Designing a helical minibinder against an acyl carrier protein

The target, an acyl carrier protein from Rhodospirillales, offers a helical surface where hydrophobic side chains lie among carboxylates. Covering the former is favorable, but stripping water from the latter is costly, and a binder has to reconcile the two. All structures and binding outcomes here are predictions, with no experimental affinity data behind them.

Target sequence: MVQKTKAAETPELSQEDIQKIKKIIIERVWVDENEIIPEASLKDDLDFDSLDFIELIMVLEKDFRIHIDNEEMEDIQTVADLYEAVSIRLAQK

Starting binder: SPSEEAARRAEETAGRLMRLFAEAMREPSEEVIERLIRTFGELAVLFDELRAVSTGSPEEIRILRLAPKLLRRVDRFLEELAAQ

Here is the predicted structure of the unmutated complex.
């Protein structure tokens, strides 16, 4: 019997914002767009090192005009986490 | 061991440099930029030392790849800042 796991809930970002984030990811690491799925780990699945991650966050802050604090950055491990963080900050602007 | 100690020092300094880099990218100040430059120089020295003693362990290889990448990005940032 195969155990079912609930799919991670994807934050509500516009398709334009999602594509913008995906483009930024592709510019940082050597991955295909189809690898950028909500469940993907930035570190383990997309091969981000610490510098890749910091630069990703800084570019997102600038492009979306949002602020992601250090504690929030520690909680971002998957693409879904990233989308959620951006979505929340965009809603607060 | 010398290679383990060199790797530890390089990793600690790279961590500090990355945090200063993020701070500078958000809000550069003379104080932050001075610390960034100082820590940049420290990492450059530690990178050279690690290269000289490395035994090729996975931890050493990781920092040997990260450090020059970080040094290049910080250097580029400082050049761009000076051009403003």
């Amino acid at each position: 019997m195969v155990q079912k796991t609930k799919a991670a809930e994807t934050p509500e970002l516009s398709q334009e914002d999602i594509q913008k984030i995906k483009k930024i990811i592709i510019e940082r690491v050597w991955v295909d767009e189809n690898e950028i799925i909500p469940e993907a780990s930035l570190k383990d699945d997309l091969d981000f090192d610490s510098l890749d991650f910091i630069e990703l966050i800084m570019v997102l802050e600038k492009d979306f005009r949002i602020h992601i604090d250090n504690e929030e950055m520690e909680d971002i491990q998957t693409v879904a986490d990233l989308y959620e963080a951006v979505s929340i900050r965009l809603a607060q602007k | 061991s010398p290679s383990e100690e060199a790797a530890r020092r390089a990793e600690e300094t790279a961590g500090r440099l990355m945090r200063l880099f993020a701070e500078a990218m958000r809000e550069p100040s003379e104080e932050v930029i001075e610390r960034l430059i100082r820590t940049f120089g420290e990492l450059a020295v530690l990178f050279d030392e690690l290269r000289a003693v490395s035994t090729g362990s996975p931890e050493e290889i990781r920092i040997l790849r990260l450090a020059p990448k970080l040094l290049r990005r910080v250097d580029r940032f400082l050049e761009e800042l000076a051009a403003q």

The starting binder, which cannot be placed reliably on the target, is the initial baseline. Every mutation is in the binder, and each variant is built on and compared with the current baseline.

1. M25D in helix 1 comes with L66F and L70I in helix 3; none of the old residues has a dependable contact. This variant is predicted to bind less tightly than the baseline. Its position is just as uncertain, so contacts cannot explain the decline.

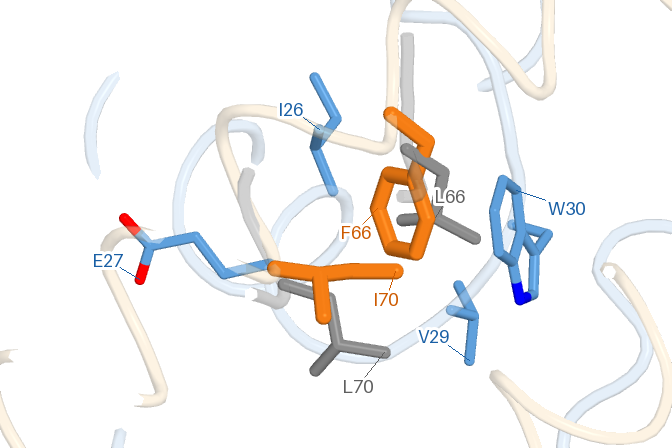
L66F and L70I near target Ile26, Glu27, Val29 and Trp30, with the old binder overlaid on the new pose (old side chains gray, new orange, target blue). These views use one predicted model apiece and draw its polar contacts as dashes; only those that persist from model to model count as bonds in the text.

2. M25A, L66I and K69R also replace residues without defined partners. With these installed, the binder is expected to be about equivalent, and the baseline stays. A pose does emerge: Ala25 grazes target Met58, Ile66 meets Asp49, and Arg69 lies against Leu51 while forming salt bridges with Asp49 and Asp52. The charges are complementary, but the trio brings no clear benefit.

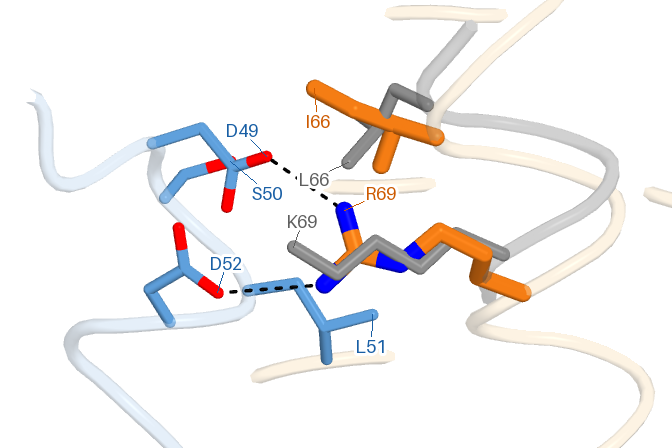
K69R and L66I beside target Asp49, Ser50, Leu51 and Asp52.

3. R73Y exchanges a helix 3 arginine, with no established contacts, for an aromatic ring. It is a predicted loss for binding. The binder remains unplaced; giving up a positive charge near an acidic target may be the cost.

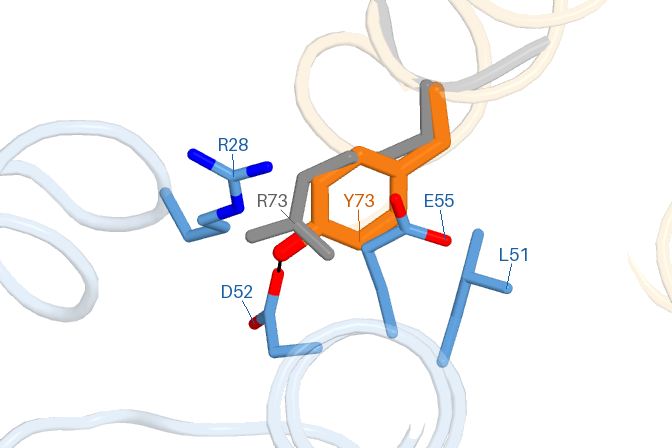
R73Y near target Arg28, Leu51, Asp52 and Glu55, with the old binder overlaid on the new pose.

4. R26Y makes the same exchange in helix 1, again with no known partner. The variant is computed to bind more weakly than the baseline. No trustworthy pose appears to show why.

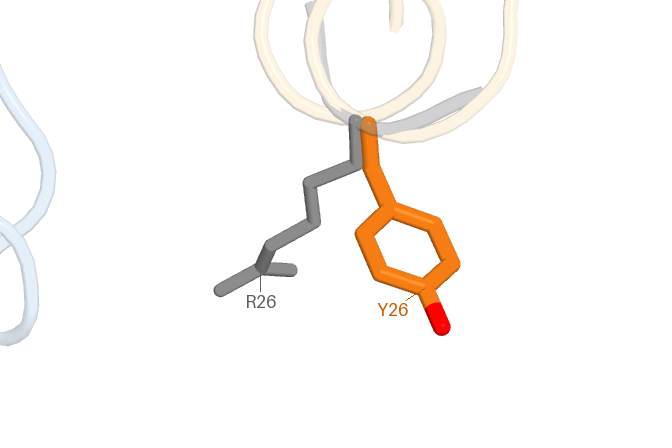
R26Y, with no target residue close enough to draw.

5. L70Y puts a larger side chain with a hydroxyl in place of a helix 3 leucine whose contacts are undefined. The result is a superior binder in the model, and it becomes the baseline. The complex is now well defined, with Tyr70 resting against target Asp49 and Leu51 and hydrogen-bonding to the Ser50 backbone. Tyrosine's mixed character plausibly suits this boundary between polar and greasy surface.

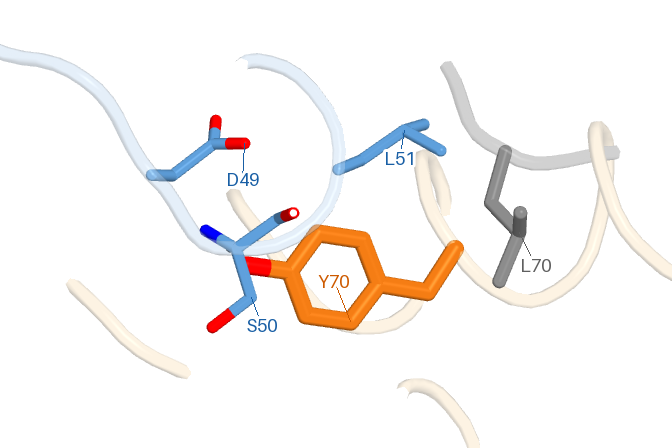
L70Y with target Asp49, Ser50 and Leu51.

6. R26A truncates an arginine that, in the new baseline, lies along target Met58, forms a salt bridge with Glu61, and hydrogen-bonds to His67 and the Ile68 backbone. This is a large predicted loss. The defined pose disappears, probably because a methyl group can replace none of that network.

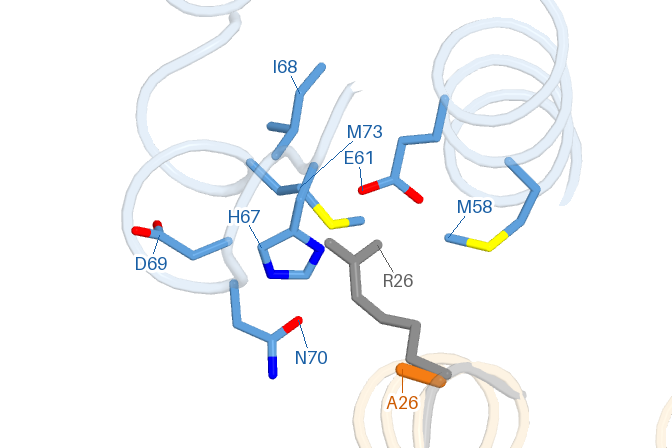
R26A overlaid on the earlier pose, near target Met58, Glu61, His67 and Ile68.

7. M18F replaces a helix 1 methionine nestled against target Ser50, Leu51 and Ile54. The variant is predicted to bind far less tightly. It no longer docks convincingly, which suggests that a rigid ring cannot fit where a flexible, unbranched chain does.

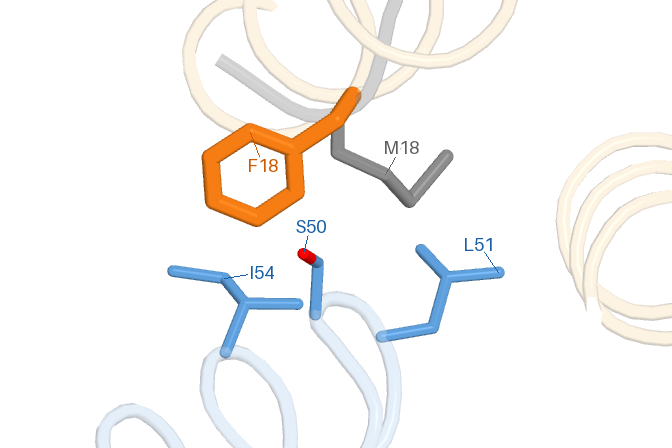
M18F beside target Ser50, Leu51 and Ile54.

8. R26L puts a hydrophobic side chain in place of the arginine touching target Met58, Glu61, His67 and Ile68. The binder is expected to be much inferior. Its placement becomes unreliable: leucine could in principle cover Met58, but offers the polar partners nothing.

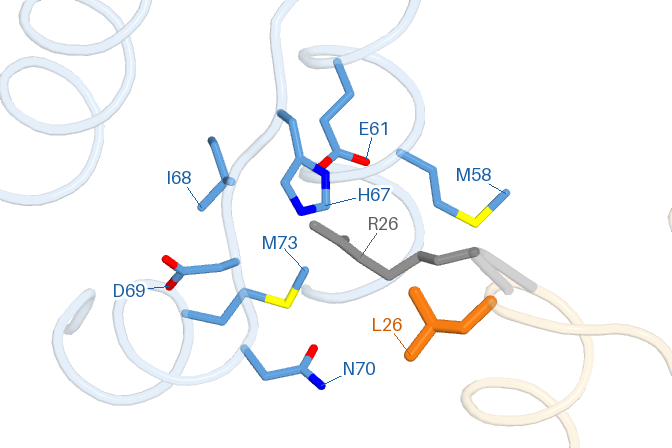
R26L near target Met58, Glu61, His67 and Ile68.

9. A22I, L66Q and R73I arrive together. In the baseline, Ala22 touches target Ile54, Leu66 touches Asp49, and Arg73 crosses Leu51 and forms a salt bridge with Glu55. The combination is a major loss for modelled binding. No credible pose remains; crowding at 22 or the missing polar group at 73 could contribute, but the three effects cannot be separated.

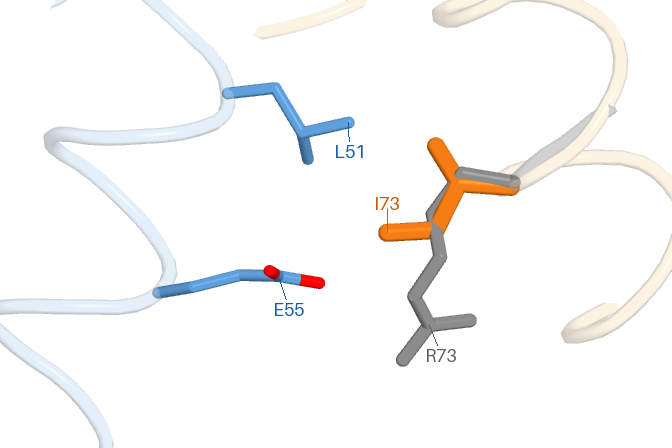
R73I overlaid on the earlier pose, beside target Leu51 and Glu55.

10. R26Y returns, now on the Tyr70 baseline, where the arginine engages target Met58, Glu61, His67 and Ile68. This variant is computed to bind far more weakly. The pose is lost, and it seems that one neutral hydroxyl cannot stand in for a charged guanidinium with several hydrogen-bond donors.

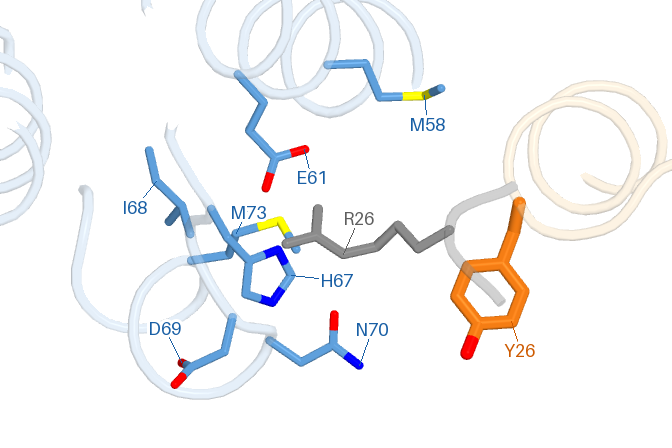
R26Y near target Met58, Glu61, His67 and Ile68.

11. F21Y adds a hydroxyl to the helix 1 phenylalanine that leans on target Leu51. With it installed, the binder is predicted to be much poorer. It loses its defined position, perhaps because the hydroxyl would be crowded or buried without a partner.

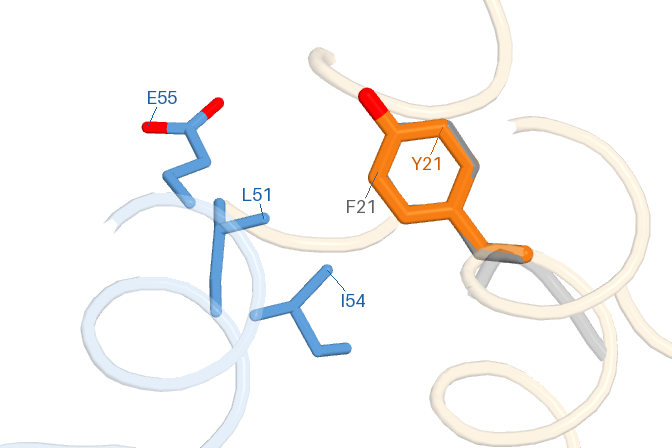
F21Y overlaid on the earlier pose, with target Leu51, Ile54 and Glu55.

12. R26I substitutes a beta-branched residue for the arginine linking target Met58, Glu61, His67 and Ile68. It is a severe predicted loss. Again no pose holds, and with alanine, leucine and tyrosine faring alike, the likely requirement is long reach ending in a positive, hydrogen-bonding tip.

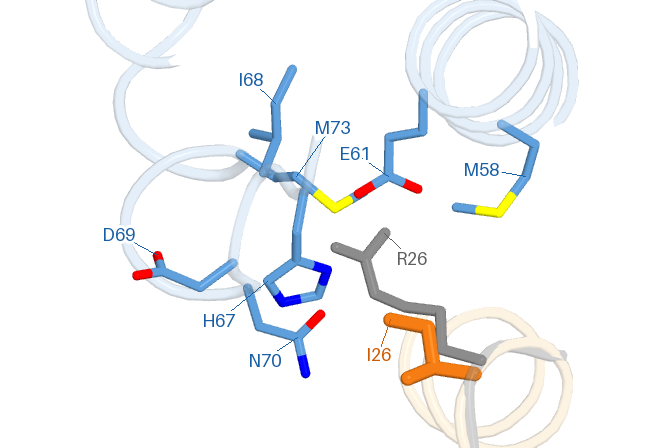
R26I overlaid on the earlier pose, near target Met58, Glu61, His67 and Ile68.

13. K69V removes a helix 3 lysine that runs along target Leu51 and forms salt bridges with Asp49 and Asp52. The variant is expected to bind far less tightly. Docking becomes uncertain, presumably because valine leaves both carboxylates without their countercharge.

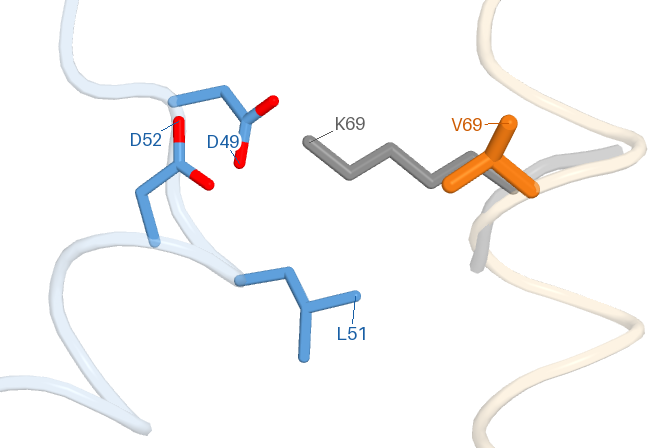
K69V overlaid on the earlier pose, with target Asp49, Leu51 and Asp52.

14. K69N offers a short amide in place of that lysine and its contacts with target Asp49, Leu51 and Asp52. This makes a far inferior binder in the model. The pose again dissolves, so polarity alone appears insufficient. Arginine made the same salt bridges in variant 2, pointing to length and charge.

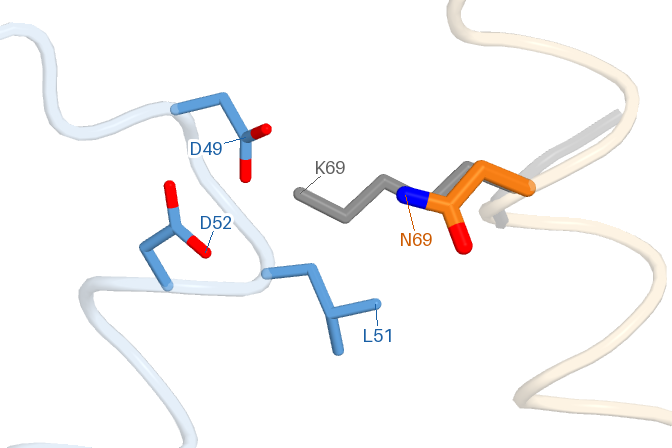
K69N overlaid on the earlier pose, with target Asp49, Leu51 and Asp52.

15. A22L enlarges the helix 1 alanine that touches only target Ile54. It is a large predicted gain and becomes the baseline. Leu22 reaches Ile54, Met58 and Met73, and binder Arg26 adds a hydrogen bond to target Asn70. Leucine probably fills hydrophobic space that alanine leaves empty. Isoleucine in variant 9 is a differently branched residue and came with two other mutations, so it is no fair comparison.

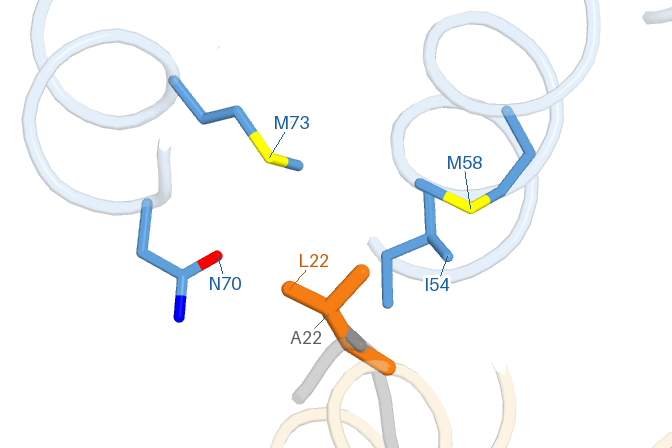
A22L among target Ile54, Met58, Asn70 and Met73.

16. M18E, M25F and Y70L are combined. Beforehand, Met18 touches target Ser50, Leu51 and Ile54, Met25 touches Met58, and Tyr70 contacts Asp49, Leu51 and the Ser50 backbone. The variant is predicted to bind more tightly and takes over as baseline. Glu18 hydrogen-bonds to Ser50 while staying against Ile54, Phe25 covers Met58, and binder Phe21 now reaches Met58 too. The restored Leu70 touches only Leu51. The new hydrogen bond and aromatic packing may outweigh the tyrosine's lost contacts, though no single mutation can be credited.

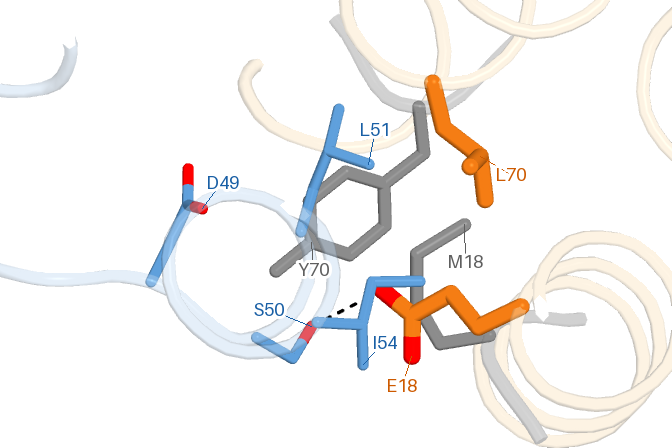
M18E and Y70L with target Asp49, Ser50, Leu51 and Ile54.

17. R73S shortens the arginine that lies over target Leu51 and Glu55 and forms a salt bridge with the latter. The binder is expected to be about equivalent, so the baseline keeps its arginine. Ser73 still touches Leu51 and hydrogen-bonds to Glu55, suggesting that a neutral donor can suffice here.

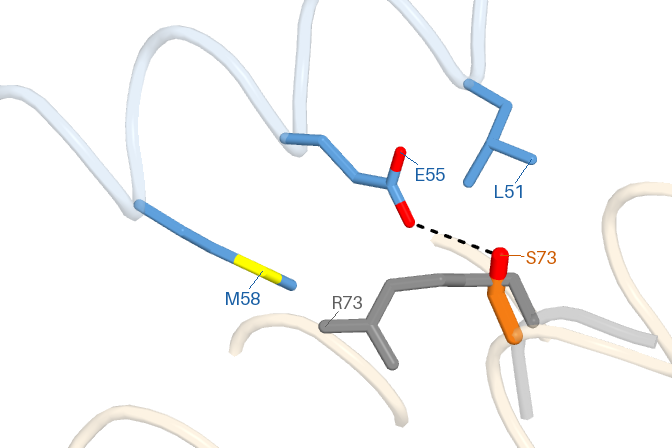
R73S beside target Leu51, Glu55 and Met58.

The best design overall is variant 16, which differs from the start by M18E, A22L and M25F. It has a confidently modelled interface and is predicted to bind far better than the starting binder.

Final binder: SPSEEAARRAEETAGRLERLFLEAFREPSEEVIERLIRTFGELAVLFDELRAVSTGSPEEIRILRLAPKLLRRVDRFLEELAAQ

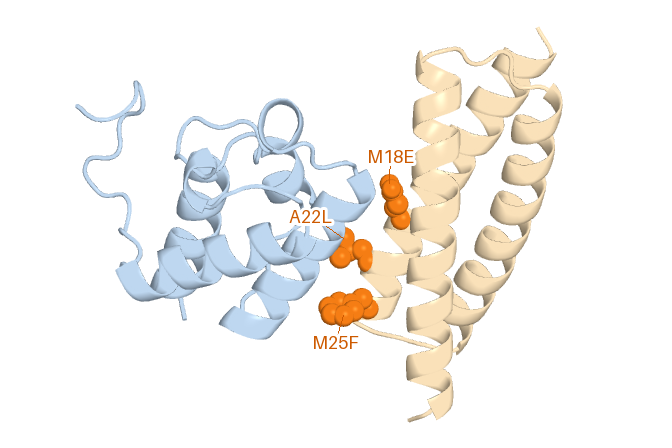
The whole final complex, with the target pale blue, the binder pale orange and side chains that differ from the start as orange spheres.

The predictions favor a hydrophobic center flanked by long basic side chains. Binder Phe21, Leu22 and Phe25 converge on target Met58, with Phe21 also covering Leu51 and Leu22 reaching Met73. On one flank, position 26 wants arginine for target Glu61, Asn70 and the Ile68 backbone. On the other, position 69 wants lysine, or possibly arginine, for Asp49 and Asp52.

The remaining positions are more forgiving. Position 18 takes a flexible chain, with glutamate able to hydrogen-bond to target Ser50. Position 73 takes arginine or serine as a donor to Glu55. At 70, tyrosine helps establish the pose, but leucine against Leu51 suffices in the final design. The predictions argue against neutral residues at 26 or 69, phenylalanine at 18, a hydroxyl on the ring at 21, and leaving 22 as small as alanine.